Scientist: The target is a response regulator, or possibly one domain of it, paired with a 63-residue minibinder.

Target sequence: MSNSANKVLIVDDDFISLEVLKAMVGQYSVEILTAQSGQEAIDIAMAEKPRLILLDHELPDIDGIDVYCQLADQLGDQIPLVAMVTGHQGDDFAQRCEAAGINKRLHKPVQPIELAELLRIASSVE

Starting binder: NMNSGNYSSPDLIEIARRIMRRLPEYWEALEITVNYLMGKTKSPATKRRLRRMLEDFLRAAAQ

The predicted pose of the binder on its target:
Amino acid sequence: MSNSANKVLIVDDDFISLEVLKAMVGQYSVEILTAQSGQEAIDIAMAEKPRLILLDHELPDIDGIDVYCQLADQLGDQIPLVAMVTGHQGDDFAQRCEAAGINKRLHKPVQPIELAELLRIASSVE
Amino acid sequence: NMNSGNYSSPDLIEIARRIMRRLPEYWEALEITVNYLMGKTKSPATKRRLRRMLEDFLRAAAQ
């Protein structure tokens, strides 16, 4: 029994984007956690240990890559699957994600097939 | 209060309207999201209005 495999953290300060992602993730038997700032996301991730984090880059306090880097520093090999969910970003964003070790990037709005694939990957990681 | 997960009927209508402006190209996600909002109210009138908004939107998009 792995209760952490059933938690998804959605991080986005835009209310409408958050509601859309909650609706899509809500089709699955998972616990939905939400954060509307980078610091809140870090606090929840450390406390709740979600298996998947859907992470917006543009947050009011720190950017999403910084959130990932701080989680990586604190969790090491225990960092969960993180997917950056972003609007239009320049080429610089992709390079920054690669340098930080972030391999999953999704364009907003997230399509149902993309979410299903992420949840499949997250549940297969033990 | 929208963050508490308890939405008034006018709030749900406005949320649906704002989502439709952002997601016209992704019909599957739109329908999922509107159905989710319909689940947030026990008001049959609000459910009917949300359903009509979705149906009207989909009809217009099929044009």

Where is the site?

Colleague: It spans the target's Asp14 to Gln27, mostly helix, and the nearby stretch from Pro109 to Pro112. All structures and effects on binding here are computed, not measured. Each variant is built on the best design so far, the template, and compared with it.

Scientist: Binder Arg22, in helix 1, has no assignable contacts, as the starting pose is uncertain. Does the Arg22→Glu variant hold onto the target as well as before?

Colleague: No, it is predicted to hold on less well. Its pose is also uncertain, so contacts cannot explain the cost of reversing the charge.

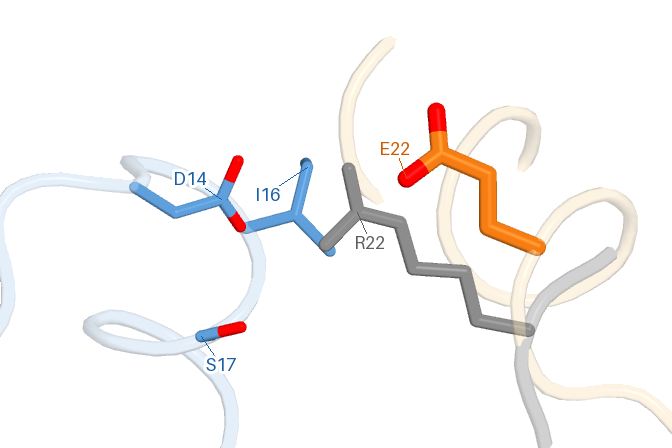
Arg22→Glu near target Asp14, Ile16 and Ser17, with the old side chain gray, the new one orange and target residues blue. Here and below, any dashes link polar atoms that lie close in one sampled model; a bond that most other predictions lack is treated as absent in the text.

Scientist: Binder Met2, in a loop, likewise has no assignable contacts. How would Met2→Leu change engagement?

Colleague: Predicted engagement is about unchanged. Leucine finds no consistent partner on the target, and Met2 stays.

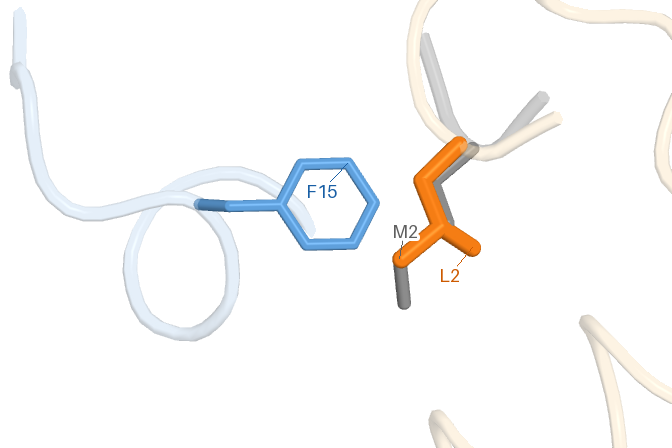
Met2→Leu near target Phe15.

Scientist: Trp27, in binder helix 2, is similarly unplaced. Does Trp27→Pro impair binding?

Colleague: No, it greatly improves predicted binding, and this becomes the template. Proline makes no lasting target contact, so the effect is probably indirect: its rigid ring may help set the start of helix 2.

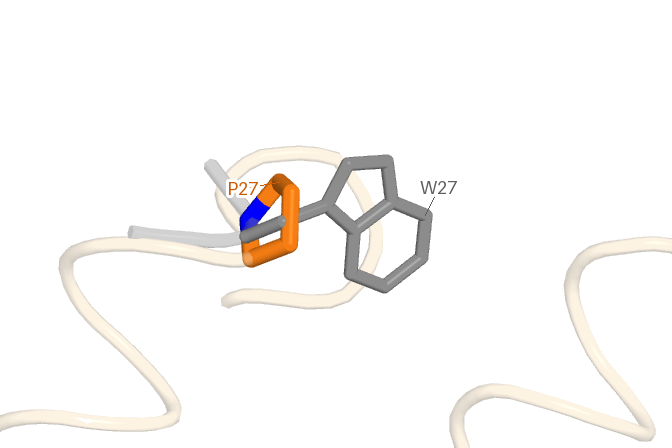
Trp27→Pro, with no target residue close enough to draw.

Scientist: Thr33, in helix 2, rests against target Val20 and Ala23. With Thr33→Trp, would binding suffer?

Colleague: Yes, predicted binding suffers badly, and the pose becomes unreliable. There is probably no room for a bulky indole where the helices meet.

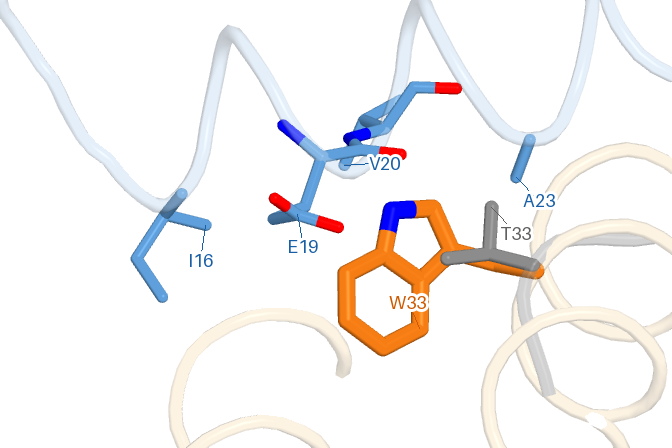
Thr33→Trp near target Ile16, Glu19, Val20 and Ala23.

Scientist: Ile19, in helix 1, touches target Ile16 and Val20. Is Ile19→Met expected to enhance or reduce affinity?

Colleague: It is expected to reduce it. Methionine meets target Glu19 and Val20. Binder Ala29 gains contact with target Pro112, but binder Tyr7 loses its hydrogen bond to target Glu19, suggesting that the longer chain shifts the fit.

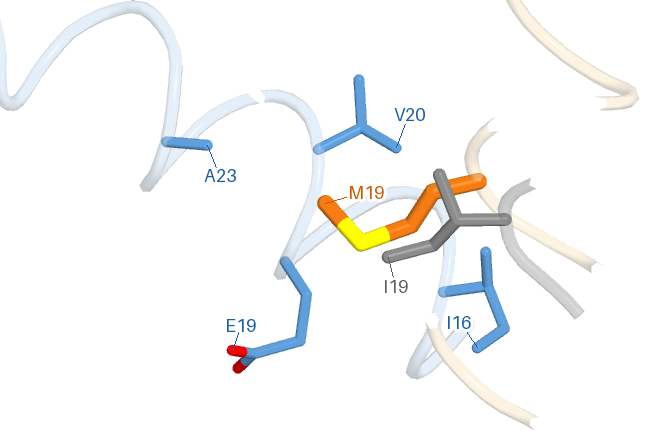
Ile19→Met near target Ile16, Glu19, Val20 and Ala23.

Scientist: At that same isoleucine, is weaker binding predicted for Ile19→Val?

Colleague: No, better binding is predicted, and valine joins the template. It keeps only target Val20, while binder Ile32 gains contact with target Ala23. The smaller side chain may let the helices settle closer.

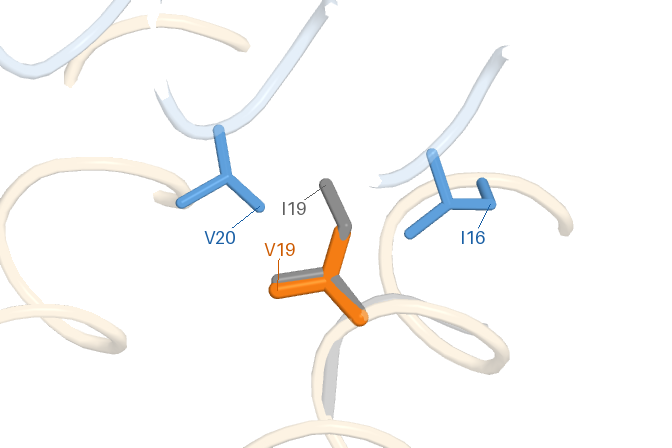
Ile19→Val near target Ile16 and Val20.

Scientist: Tyr36, in helix 2, hydrogen-bonds to target Glu19 and lies against Lys22 and Ala23. Does the Tyr36→Arg variant hold on as well?

Colleague: No, its predicted hold is far weaker, with no dependable pose. Arginine could in principle pair with glutamate, but apparently cannot replace the ring and its hydroxyl.

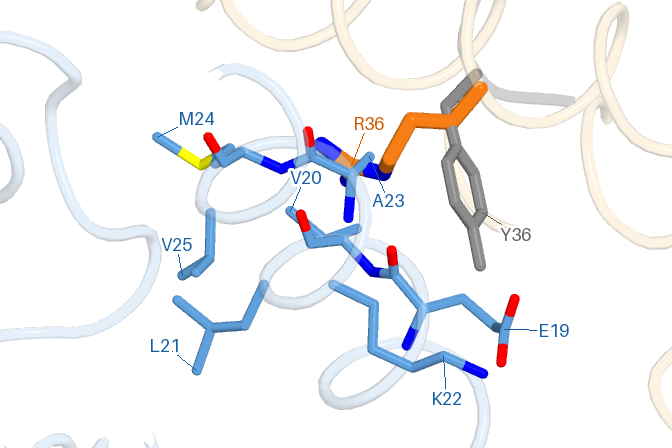
Tyr36→Arg laid onto the template's pose, near target Glu19, Lys22 and Ala23.

Scientist: Binder Arg22 now forms a salt bridge with target Asp14, touches Ile16 and hydrogen-bonds to Ser17. How would Arg22→Ile change engagement?

Colleague: It weakens modelled engagement. Isoleucine retains the contact with target Ile16 but can make neither polar interaction, which probably explains the loss.

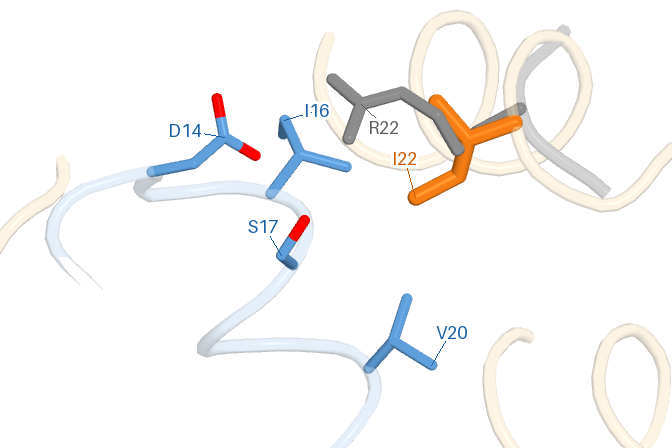
Arg22→Ile near target Asp14, Ile16, Ser17 and Val20.

Scientist: Arg18, in helix 1, also leans on target Ile16. Does Arg18→Phe impair binding?

Colleague: Yes, predicted binding is severely impaired, and the binder's placement becomes uncertain. The contacts do not explain why, since phenylalanine might seem suited to a nonpolar neighbor.

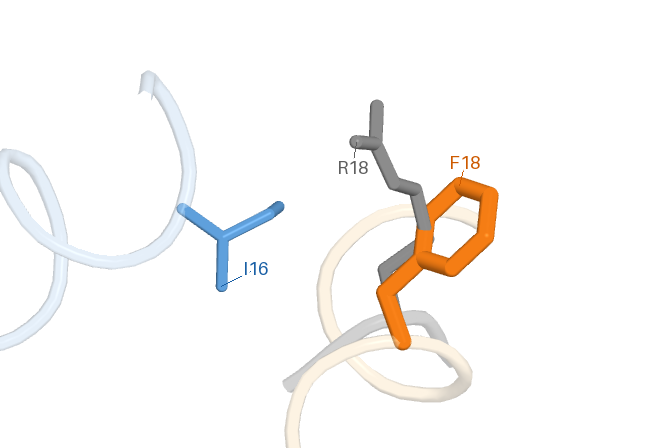
Arg18→Phe near target Ile16.

Scientist: Ile32, in helix 2, nestles among target Ala23, Met24, Gln27 and Pro112. Would binding suffer with Ile32→Ala?

Colleague: Yes, heavily, in the prediction. Alanine only grazes the first three and loses the proline, probably leaving this patch underfilled.

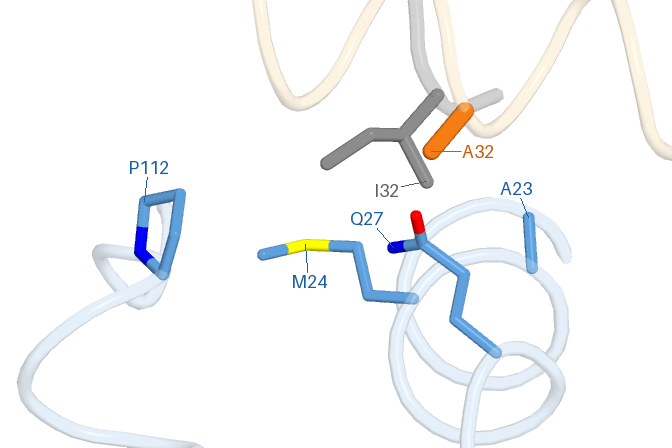
Ile32→Ala near target Ala23, Met24, Gln27 and Pro112.

Scientist: Glu28, early in helix 2, contacts target Pro112. Is Glu28→Val expected to enhance or reduce affinity?

Colleague: It is expected to do neither, so Glu28 stays. Valine just brushes target Pro112, and binder Tyr26 loses contact with target Gln111, suggesting that neither contact contributes much.

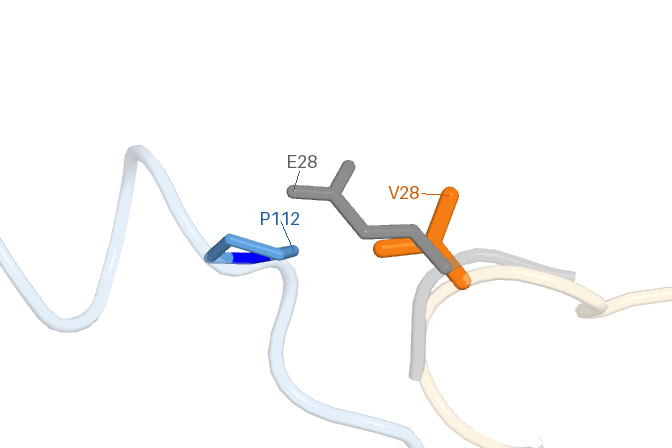
Glu28→Val near target Pro112.

Scientist: Ile15, in helix 1, sits against target Phe15. Would weaker binding be expected from Ile15→Tyr?

Colleague: Yes, much weaker binding is predicted, and no reliable pose emerges. Tyrosine may be too large for the space that isoleucine occupies.

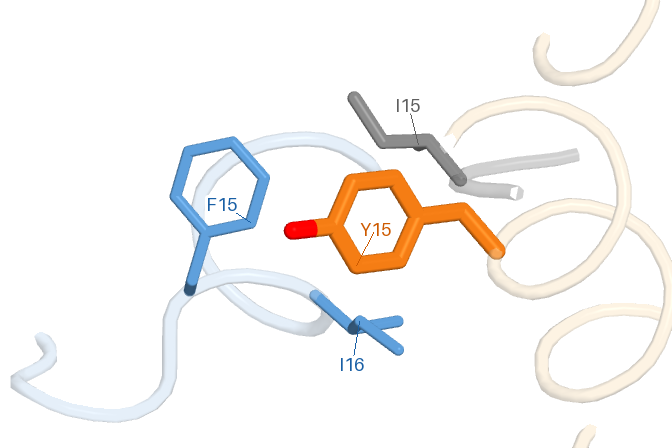
Ile15→Tyr near target Phe15 and Ile16.

Scientist: Tyr26, in the loop between the binder's helices, touches target Pro109 and Gln111. Does the Tyr26→Glu variant hold on as well?

Colleague: Yes, about as well in the prediction, and the template keeps tyrosine. Glutamate still touches target Pro109 and hydrogen-bonds to Gln111, perhaps offsetting the lost ring.

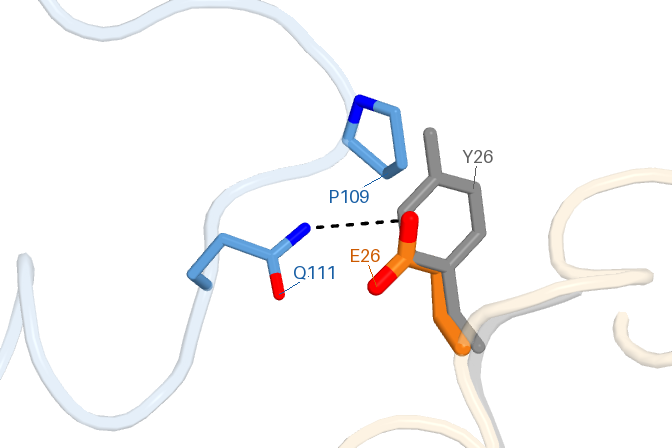
Tyr26→Glu near target Pro109 and Gln111.

Scientist: Back at binder Ile32, against target Ala23, Met24, Gln27 and Pro112, how would Ile32→Thr change engagement?

Colleague: It weakens predicted engagement, though less than alanine does. Threonine keeps all those neighbors except the proline. Its branched shape probably preserves some packing, but it is shorter and more polar than isoleucine.

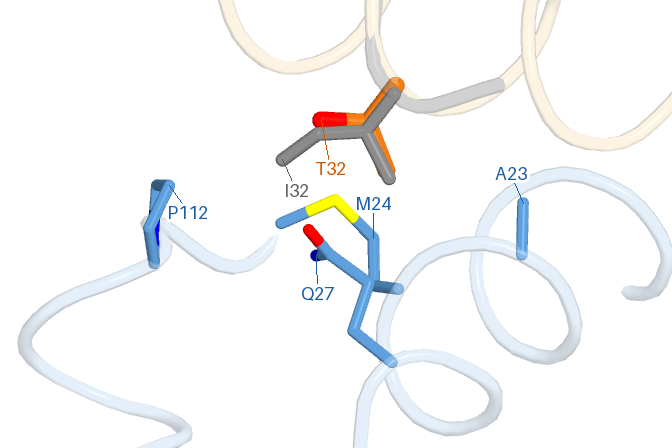
Ile32→Thr near target Ala23, Met24, Gln27 and Pro112.

Scientist: And in that same patch, does Ile32→Ser impair binding?

Colleague: Yes, computed binding falls steeply, and the pose is unresolved. Serine lacks threonine's methyl group, so the series suggests a need for branched, nonpolar bulk.

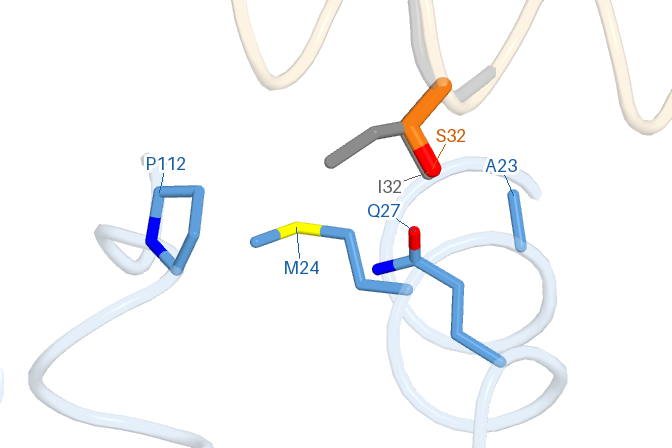
Ile32→Ser laid onto the template's pose, near target Ala23, Met24, Gln27 and Pro112.

Scientist: Returning to binder Glu28, beside target Pro112, would binding suffer with Glu28→Pro?

Colleague: Yes, a large loss is predicted. Proline only skims target Pro112, but so does the tolerated valine. The likelier cause is the backbone: a ring that suits position 27 may distort the helix one residue further in.

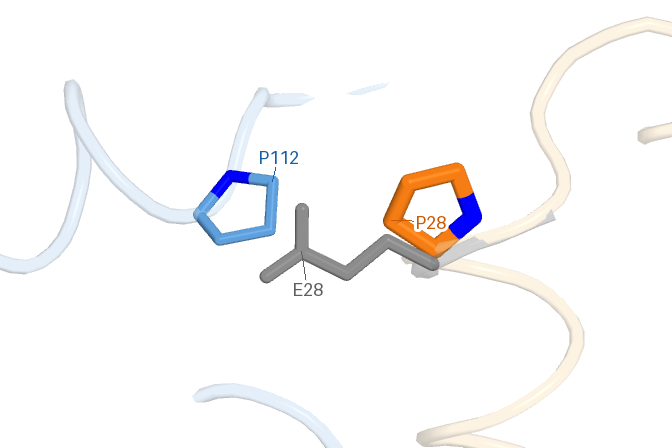
Glu28→Pro near target Pro112.

Scientist: Binder Tyr36 has its hydrogen bond to target Glu19 and contacts with Lys22 and Ala23. Is Tyr36→Gln expected to enhance or reduce affinity?

Colleague: It is expected to reduce it sharply. Glutamine keeps only target Ala23, which binder Ile32 no longer touches. As with arginine, a flexible polar chain seems a poor substitute for the aromatic one.

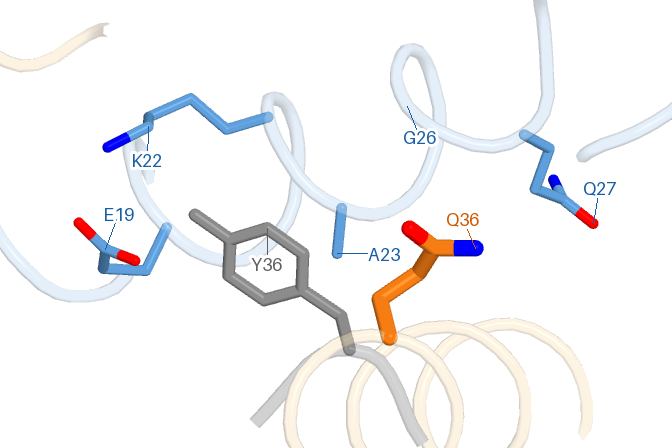
Tyr36→Gln near target Glu19, Lys22 and Ala23.

Scientist: Ala29, in helix 2, scarcely reaches target Met24. Is the Ala29→Ile variant expected to bind less well than the template?

Colleague: No, it is predicted to bind better, and the edit enters the template. Isoleucine fits against target Met24, Pro109 and Pro112, probably filling nonpolar space that alanine leaves empty.

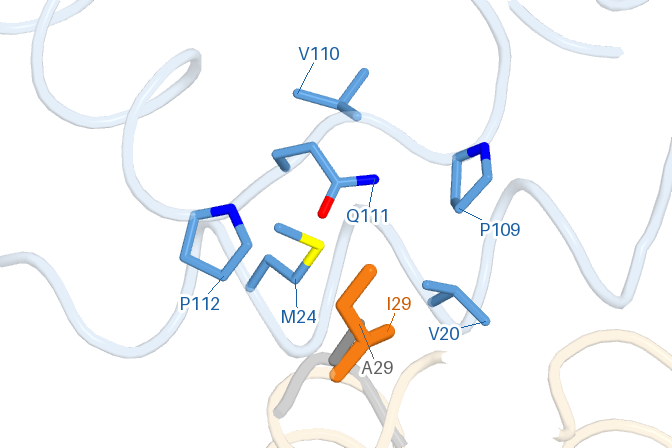
Ala29→Ile near target Met24, Pro109 and Pro112.

Scientist: Binder Tyr26 still lies against target Pro109 and Gln111. Does the Tyr26→Asn variant hold on as well?

Colleague: Yes, its predicted hold is comparable, and tyrosine stays. Asparagine makes only glancing contact with both, again suggesting that the ring is dispensable.

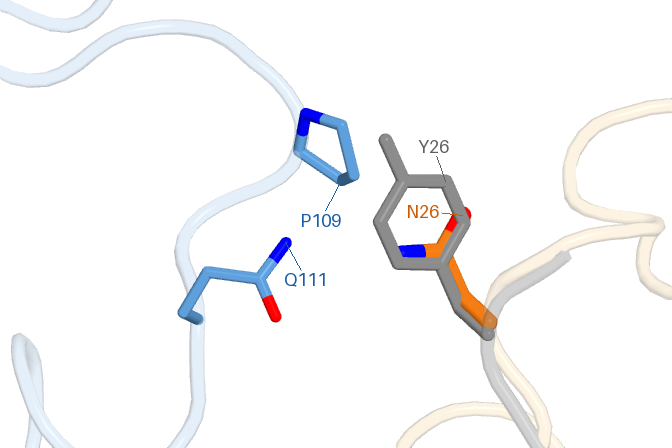
Tyr26→Asn near target Pro109 and Gln111.

Scientist: Which design ranks best overall?

Colleague: The one carrying Ile19→Val, Trp27→Pro and Ala29→Ile. It ranks far above the start, and its interface is predicted with confidence.

Final binder: NMNSGNYSSPDLIEIARRVMRRLPEYPEILEITVNYLMGKTKSPATKRRLRRMLEDFLRAAAQ

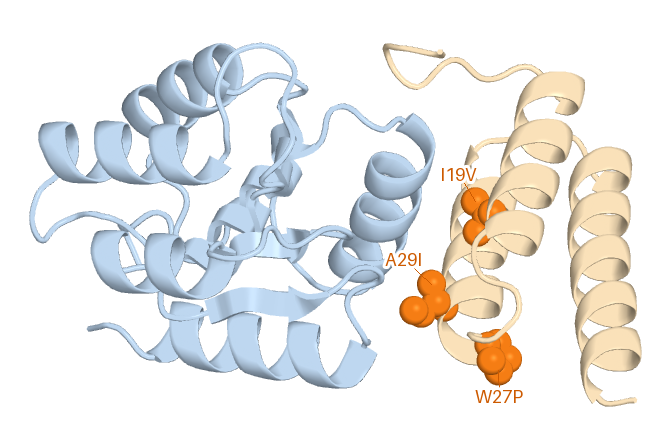
The final complex, with the target pale blue, the binder pale orange and side chains that differ from the start as orange spheres.

Scientist: So what does this target want from a binder?

Colleague: The predictions favor closely sized nonpolar side chains at the center. On the binder, that means Val19 against target Val20, Ile29 against target Met24, Pro109 and Pro112, and Ile32 against target Ala23, Met24 and Gln27. Compact binder Thr33 fits beside target Val20 and Ala23.

Around that center, they favor binder Arg22 for target Asp14 and Ser17, Tyr36 for target Glu19 and Lys22, Ile15 for target Phe15, and Arg18 for target Ile16. Binder Tyr7 also hydrogen-bonds to target Glu19, though no variant tests it directly. Binder Pro27 is favored without any steady contact.

Binder position 26 tolerates glutamate or asparagine, and 28 tolerates valine. The predictions argue against the aromatic replacements tried at 15, 18 and 33, methionine at 19, proline at 28, smaller or polar residues at 32, and giving up Arg22 or Tyr36.